Fitting a minibinder to a multiubiquitin domain

An aspartate sits midway along one of this target's beta strands, with its negative charge on offer between a pair of valines and a run of polar side chains. The target is a multiubiquitin domain-containing protein from Bradyrhizobium, and the binder was a 93-residue helical miniprotein. Nothing was tested at the bench, so every structure and every change in binding here is a computed prediction.

Target sequence: MANDKEKEVKIVVNGTEHPVAKGTLTFDELTQIAFPGHPTDPNIVFSVTYDKAAQKPDHGSLLPGQEVEVKNHTVFDVTQTNRS

Starting binder: SSEEERLRREAYVIILKELYSKVQLVLVDLIEAYRKKGLSKELKEAQEEFQKVNEKYHEIIASPYISDEKFNELKKEMENLKIKFEEALKEVQ

A model of the two together, with the target as the first chain:
């Protein structure tokens, strides 16, 4: 469609630019962007934080089952860690 | 004790995550400035430099144990990179 590019924004995930549809992203979508094809392992916990989001407050933590509204240059830190 | 080691690791993770976030935010401003001026080589170099720190950060954060040496080394690398990116941003603005 002639306007598909106008419906995309560039976000940054772990320092890498990633084009996504304008709108919201889920916790699960962000973990897949950062670690594509990651296995399900009950001892691995993902952490997602954001800044410059298209919502207020524009920074914080994203928990499983939550969504965040994104815009150009929304920034994500996605990490995995062992359960302690 | 193992409880002291766990608490020390948790403190290290908090410090490293906060610093990593600050470096990434400066990087985003820097690559935008480079893109606006058509400085593609500088943009690519900044991304590549950040990715080296990013690889170390994710390896360390995923580990169940973080030695004092690895913590101090990564913390220093991120601090230095933050300063470097901030100075580059001033130069390109």
């Amino acid at each position: 469609m002639a306007n598909d590019k106008e419906k995309e924004v560039k976000i940054v995930v772990n320092g890498t630019e990633h084009p996504v549809a304008k709108g919201t992203l889920t916790f699960d979508e962000l973990t897949q962007i950062a670690f594509p094809g990651h296995p399900t392992d009950p001892n691995i916990v993902f952490s997602v934080t954001y800044d410059k989001a298209a919502q207020k407050p524009d920074h914080g933590s994203l928990l499983p089952g939550q969504e965040v509204e994104v815009k150009n240059h929304t920034v994500f830190d996605v990490t995995q860690t062992n359960r302690s | 004790s193992s409880e002291e080691e766990r608490l020390r690791r948790e403190a290290y993770v908090i410090i490293l995550k906060e610093l990593y976030s600050k470096v990434q935010l400066v990087l985003v401003d820097l690559i935008e400035a480079y893109r606006k001026k058509g400085l593609s080589k500088e943009l690519k170099e900044a991304q590549e430099e950040f990715q080296k720190v990013n690889e170390k950060y994710h390896e360390i954060i995923a580990s169940p144990y973080i030695s004092d040496e690895k913590f101090n080394e990564l913390k220093k690398e991120m601090e230095n990179l933050k300063i470097k990116f901030e100075e580059a941003l001033k130069e390109v603005q």

That aspartate is the target's D77. The binder's first helix lay across it and the nearby V12 and V75, while the second helix ran past the target's N14 and T79. Each variant was built on the best design up to that point, the working design, and compared with it.

The first variant was E32R, in the binder's first helix, where the glutamate rested against the target's H73. The mutation lowered predicted affinity. The model could not place the variant reliably, leaving no new contacts to read. The target's K10 and K52 border this area, so an added positive charge may have been unwelcome.

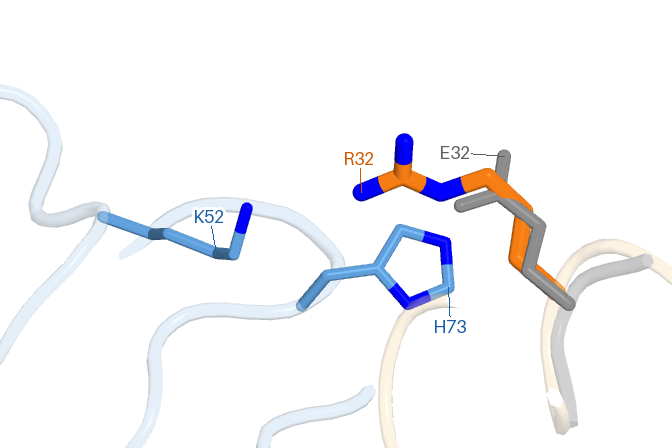
E32R with the target's K52 and H73; in the close-ups, the old side chain is gray, the new one orange and the target's residues blue. Here and below, any dashes link polar atoms that lie close in one sampled model; the discussion ignores those that don't recur across predictions.

L25R changed a first-helix leucine that lay against the target's D51, K52 and V75. Versus the working design, it was predicted to bind about equally well, and the leucine stayed. The arginine formed a salt bridge with D51 but brought its charge near K52 and left V75, while the binder's Y57 lost touch with the target's T79. The gains and losses probably cancelled.

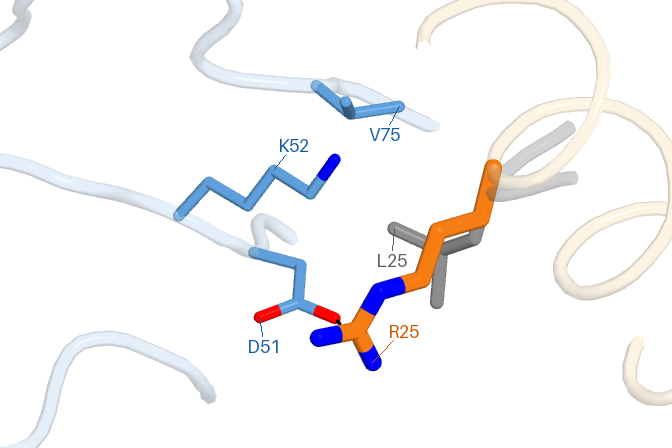
L25R with the target's D51, K52 and V75.

Y20D+L27F altered two first-helix positions: the tyrosine leaned on the target's D77, and the leucine only grazed its G15. With this pair, modelled affinity fell, and no dependable binding arrangement emerged. An aspartate facing D77 could cause repulsion, and a phenylalanine could crowd G15, but the two effects could not be separated.

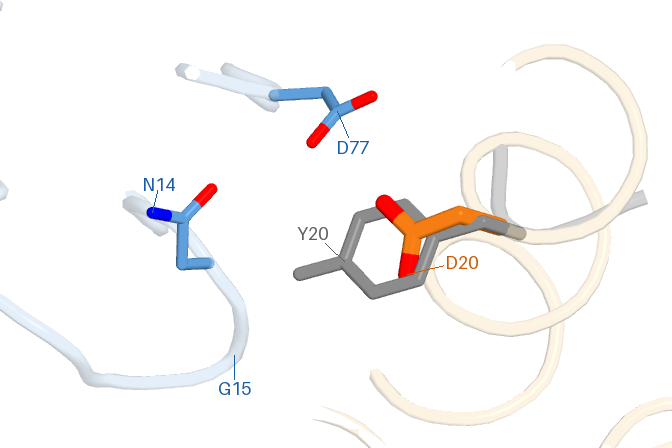
Y20D with the target's N14, G15 and D77.

E10R+Y57D combined a first-helix site that had no lasting target contact with a second-helix tyrosine that hydrogen-bonded to the target's D77 and lay against T79. The combination reduced predicted affinity, and the docking became uncertain. Replacing a hydrogen-bond donor with another negative charge beside D77 is a plausible cause, though E10R may have contributed.

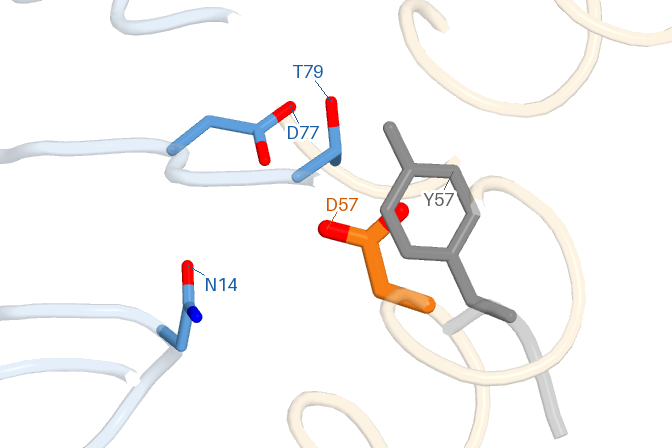
Y57D, overlaid on the earlier design's pose, with the target's N14, D77 and T79.

In Q51L+S63A, the second-helix glutamine had been hydrogen-bonding to the target's T16 and the backbone of N14, while the loop serine made no consistent contact. This variant was predicted to bind better, and it became the working design. Neither new side chain held on to the target, so the contacts do not explain the gain. Leucine and alanine both favor helical structure and might have steadied the binder, but neither was tried alone.

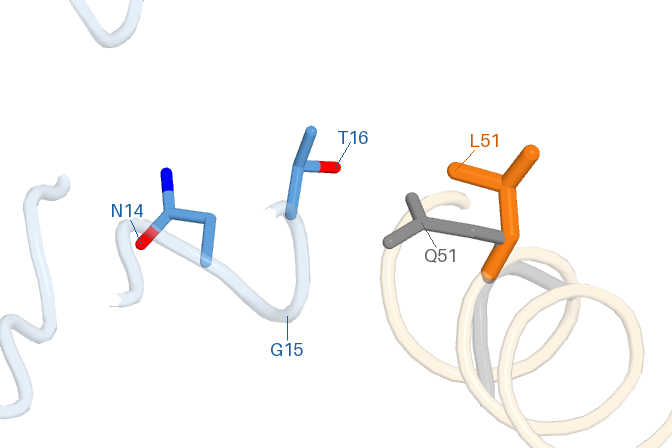
Q51L with the target's N14, G15 and T16.

S21T added a methyl group to a first-helix serine that just brushed the target's D77. Computed affinity rose, and the mutation was carried forward. The threonine settled against the target's D51. The binder's K17 gave up a hydrogen bond to the target's S47 and gained a salt bridge with D77, and the binder's Y57 nestled against D77 too, although its V28 left the target's V75. A little extra bulk seems to have improved the fit around the aspartate.

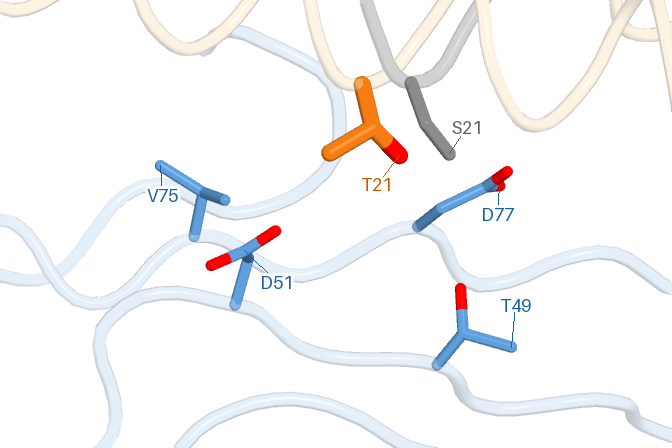
S21T with the target's T49, D51, V75 and D77.

H58Q replaced a second-helix histidine that touched the target's N14 and T79 and hydrogen-bonded to N14 and the backbone of V78. It raised predicted affinity by a large margin and joined the working design. The glutamine kept the V78 bond and the T79 contact but released N14. Elsewhere, the binder's L51 reached the target's G15 as its Q24 eased away from it, and its I61 gained a backbone hydrogen bond to the target's T81. A flexible amide may have satisfied the strand's backbone while letting the helix seat better than a rigid ring allowed.

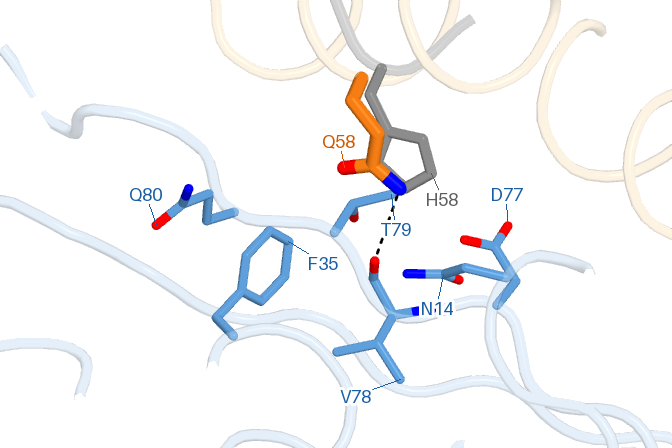
H58Q with the target's N14, V78, T79 and neighboring residues.

A62I enlarged an alanine at the end of the second helix whose backbone hydrogen-bonded to that of the target's N82. Against the working design, it was expected to bind worse. The isoleucine kept a backbone bond to N82 and met the target's Q80, but the bond from the binder's I61 to T81 disappeared. The branched side chain may have nudged the helix end out of position.

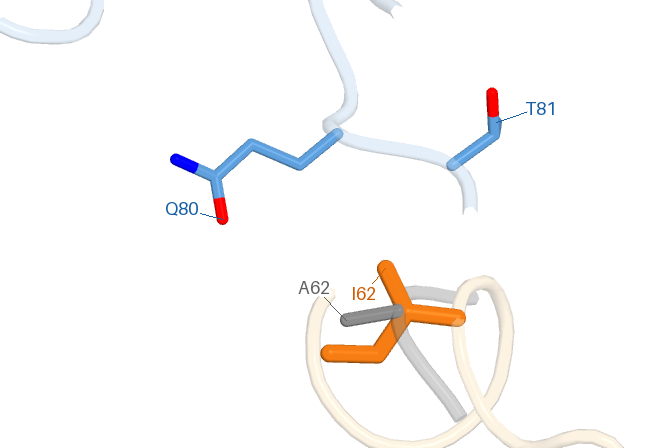
A62I with the target's Q80 and T81.

N54S shortened a second-helix asparagine that made only glancing contact with the target's N14. Modelled affinity dropped sharply. The serine also just skimmed N14, the binder's Q24 returned to the target's G15, and the bond from the binder's I61 to the target's T81 was lost. These small shifts do not readily explain so large a fall, though the asparagine might help hold nearby side chains in place.

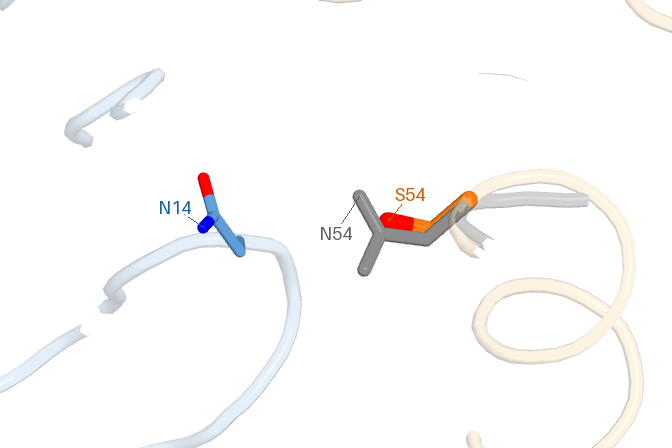
N54S with the target's N14.

Q24R changed a glutamine in the middle of the first helix that lay against the target's V12 and V75 and hydrogen-bonded to the backbone of N14, G15 and F76. The mutation greatly lowered predicted affinity, and the model found no trustworthy placement. Glutamine's amide can both donate and accept hydrogen bonds, whereas arginine's side chain only donates, and it was probably too long and too charged for this spot.

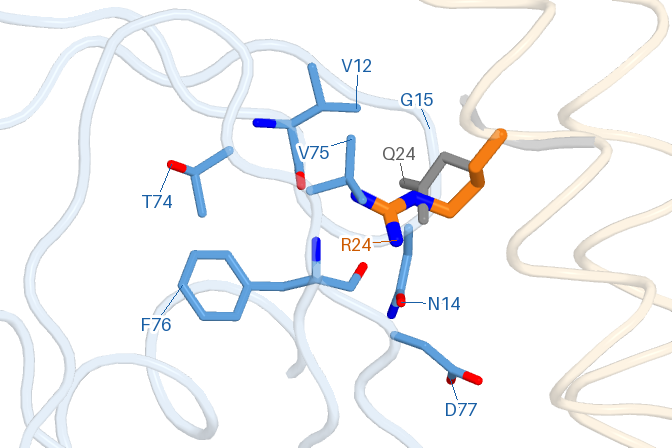
Q24R, overlaid on the earlier design's pose, with the target's V12, N14, G15, V75 and F76.

Q24A cut the same glutamine back to a methyl group, removing the amide that met the target's backbone. It was predicted to bind worse than the working design, though by less than the arginine variant. The alanine scarcely reached the target's V75. The binder's E32 gained a hydrogen bond to the target's H73, while its I61 lost the one to T81. A small residue apparently fitted but could not do the glutamine's job.

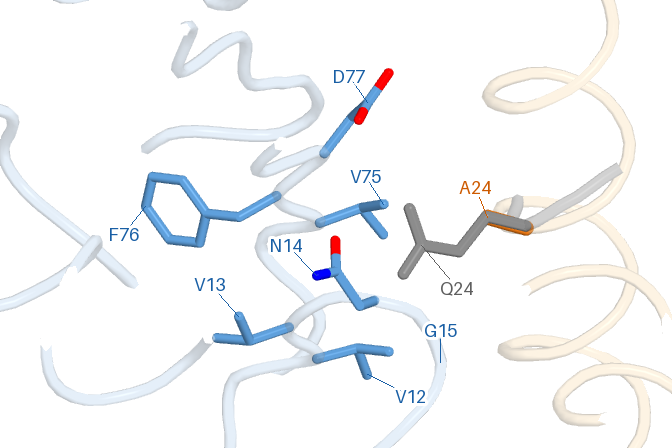
Q24A with the target's V12, N14, G15, V75 and F76.

I61L swapped isomers near the end of the second helix, where the isoleucine covered the target's T79 and made a backbone hydrogen bond to T81. Computed affinity held roughly steady, and the isoleucine was retained. Leucine reproduced both interactions, suggesting that the exact branching mattered little here.

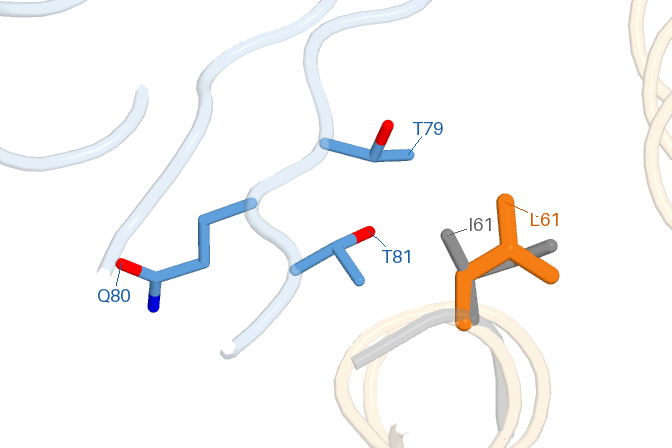
I61L with the target's T79, Q80 and T81.

F50D+Q58N altered two second-helix residues: the phenylalanine lying over the target's G15, and the glutamine that touched T79 and bonded to the backbone of V78. Together they cut predicted affinity steeply and left the binder's position unresolved. Aspartate would be a poor substitute for a ring covering glycine, and asparagine, one carbon shorter than glutamine, might not reach V78. Either or both could be responsible.

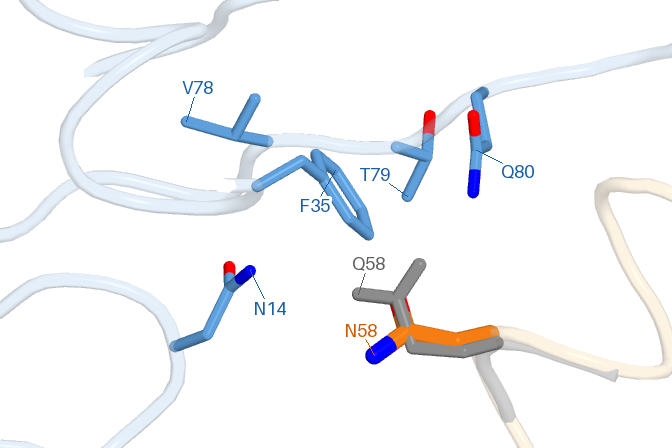
Q58N, overlaid on the earlier design's pose, with the target's N14, V78, T79 and neighboring residues.

E32L+Q58I put hydrophobic side chains in both helices. The binder's E32 had rested on the target's H73, near the similarly charged E17, and its Q58 supplied the bond to the target's V78. This variant was expected to bind far worse than the working design, and no convincing complex formed in the model. Isoleucine's side chain cannot hydrogen-bond, which may explain the loss, though the leucine's share is unknown.

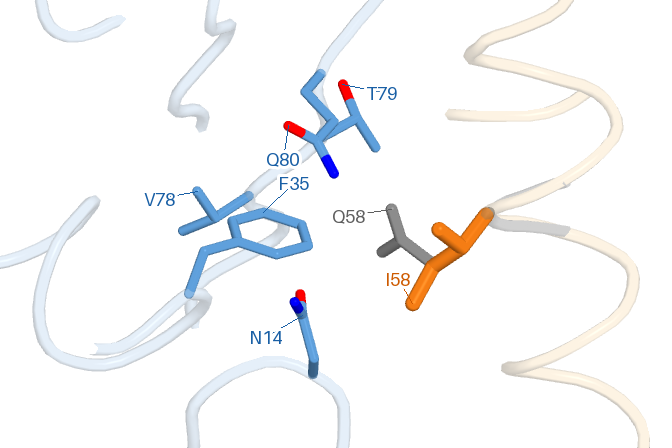
Q58I, overlaid on the earlier design's pose, with the target's N14, V78, T79 and neighboring residues.

Q24S offered a short hydroxyl in place of the first-helix amide that bonded to the backbone of the target's N14, G15 and F76. With serine there, modelled affinity fell. Like alanine, it only brushed the target's V75, and the bond from the binder's I61 to T81 went missing again. Polarity without reach was apparently not enough.

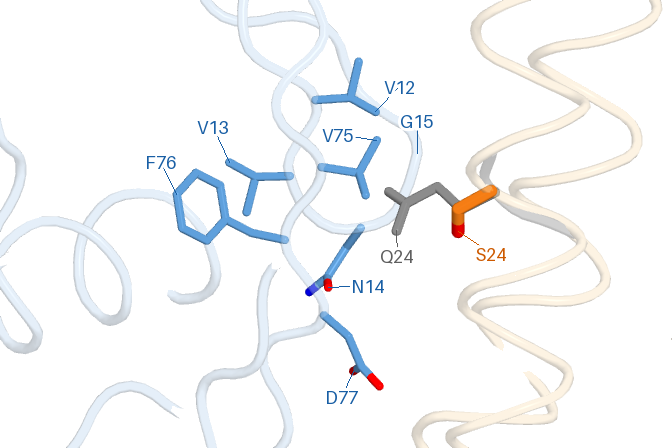
Q24S with the target's V12, N14, G15, V75 and F76.

Q47E+Q58N changed a second-helix glutamine that lightly touched the target's E17, along with the one bonded to the backbone of V78. The pair lowered predicted affinity a great deal, and the binder could not be placed with any certainty. A glutamate near E17 could be repelled. Still, both variants containing Q58N fared very poorly, which casts suspicion on the shorter amide without isolating it.

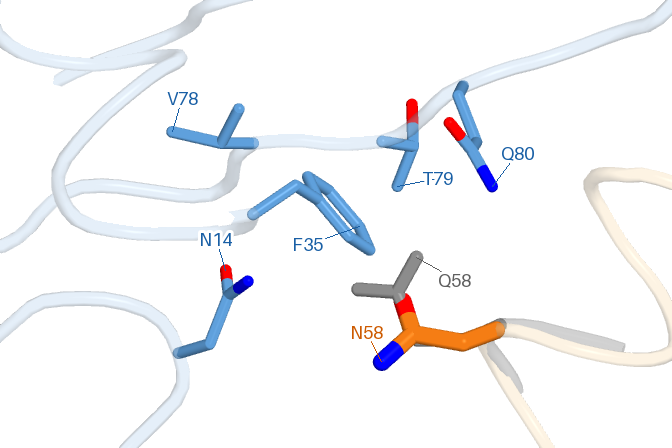
Q58N with the target's N14, V78, T79 and neighboring residues.

Y20F removed the hydroxyl from the first-helix tyrosine leaning on the target's D77. It was predicted to bind about as well as the working design, and was not adopted. The phenylalanine stayed against D77 and also touched the target's N14, as did the binder's F50. The ring therefore seemed to be enough without its hydroxyl.

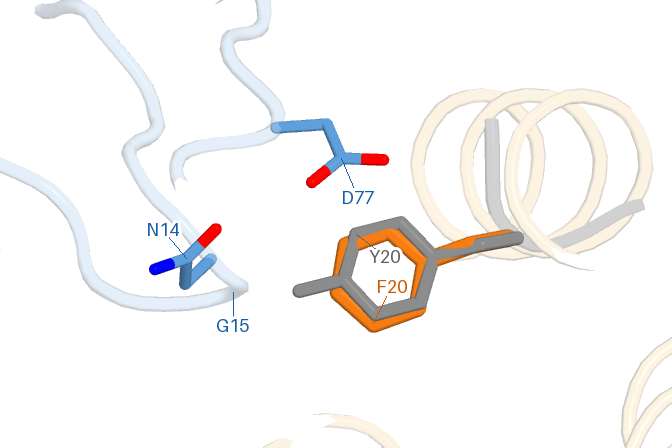
Y20F with the target's N14, G15 and D77.

The best design overall carried S21T+Q51L+H58Q+S63A. It had a confidently modelled interface and was predicted to bind far better than the starting binder.

Final binder: SSEEERLRREAYVIILKELYTKVQLVLVDLIEAYRKKGLSKELKEAQEEFLKVNEKYQEIIAAPYISDEKFNELKKEMENLKIKFEEALKEVQ

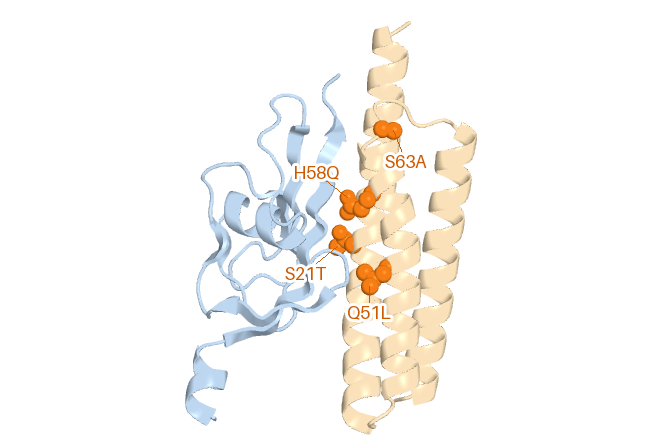
The final complex, with the target in pale blue, the binder in pale orange and the side chains that differ from the start as orange spheres.

For this target, the predictions favor glutamines that reach exposed backbone. The binder's Q24 served the target's N14, G15 and F76, and larger and smaller replacements alike lost ground. The binder's Q58 served the target's V78 and clearly beat histidine, while asparagine and isoleucine there appeared only in paired mutations that fared much worse.

Around the target's D77, the favored binder had lysine at 17 for a salt bridge, tyrosine at 57 for a hydrogen bond, either tyrosine or phenylalanine at 20, and threonine rather than serine at 21. Binder position 61 accepted isoleucine or leucine over the target's T79, position 62 preferred alanine to isoleucine, and position 54 strongly preferred asparagine to serine. F50 and L51 of the binder covered the target's G15, though L51 was only ever introduced together with A63.

The predictions argue against arginine at binder positions 24 and 32, and showed no benefit from it at 25. More tentatively, since the evidence came from paired mutations, they discourage new acidic side chains facing the target's D77, G15 or E17.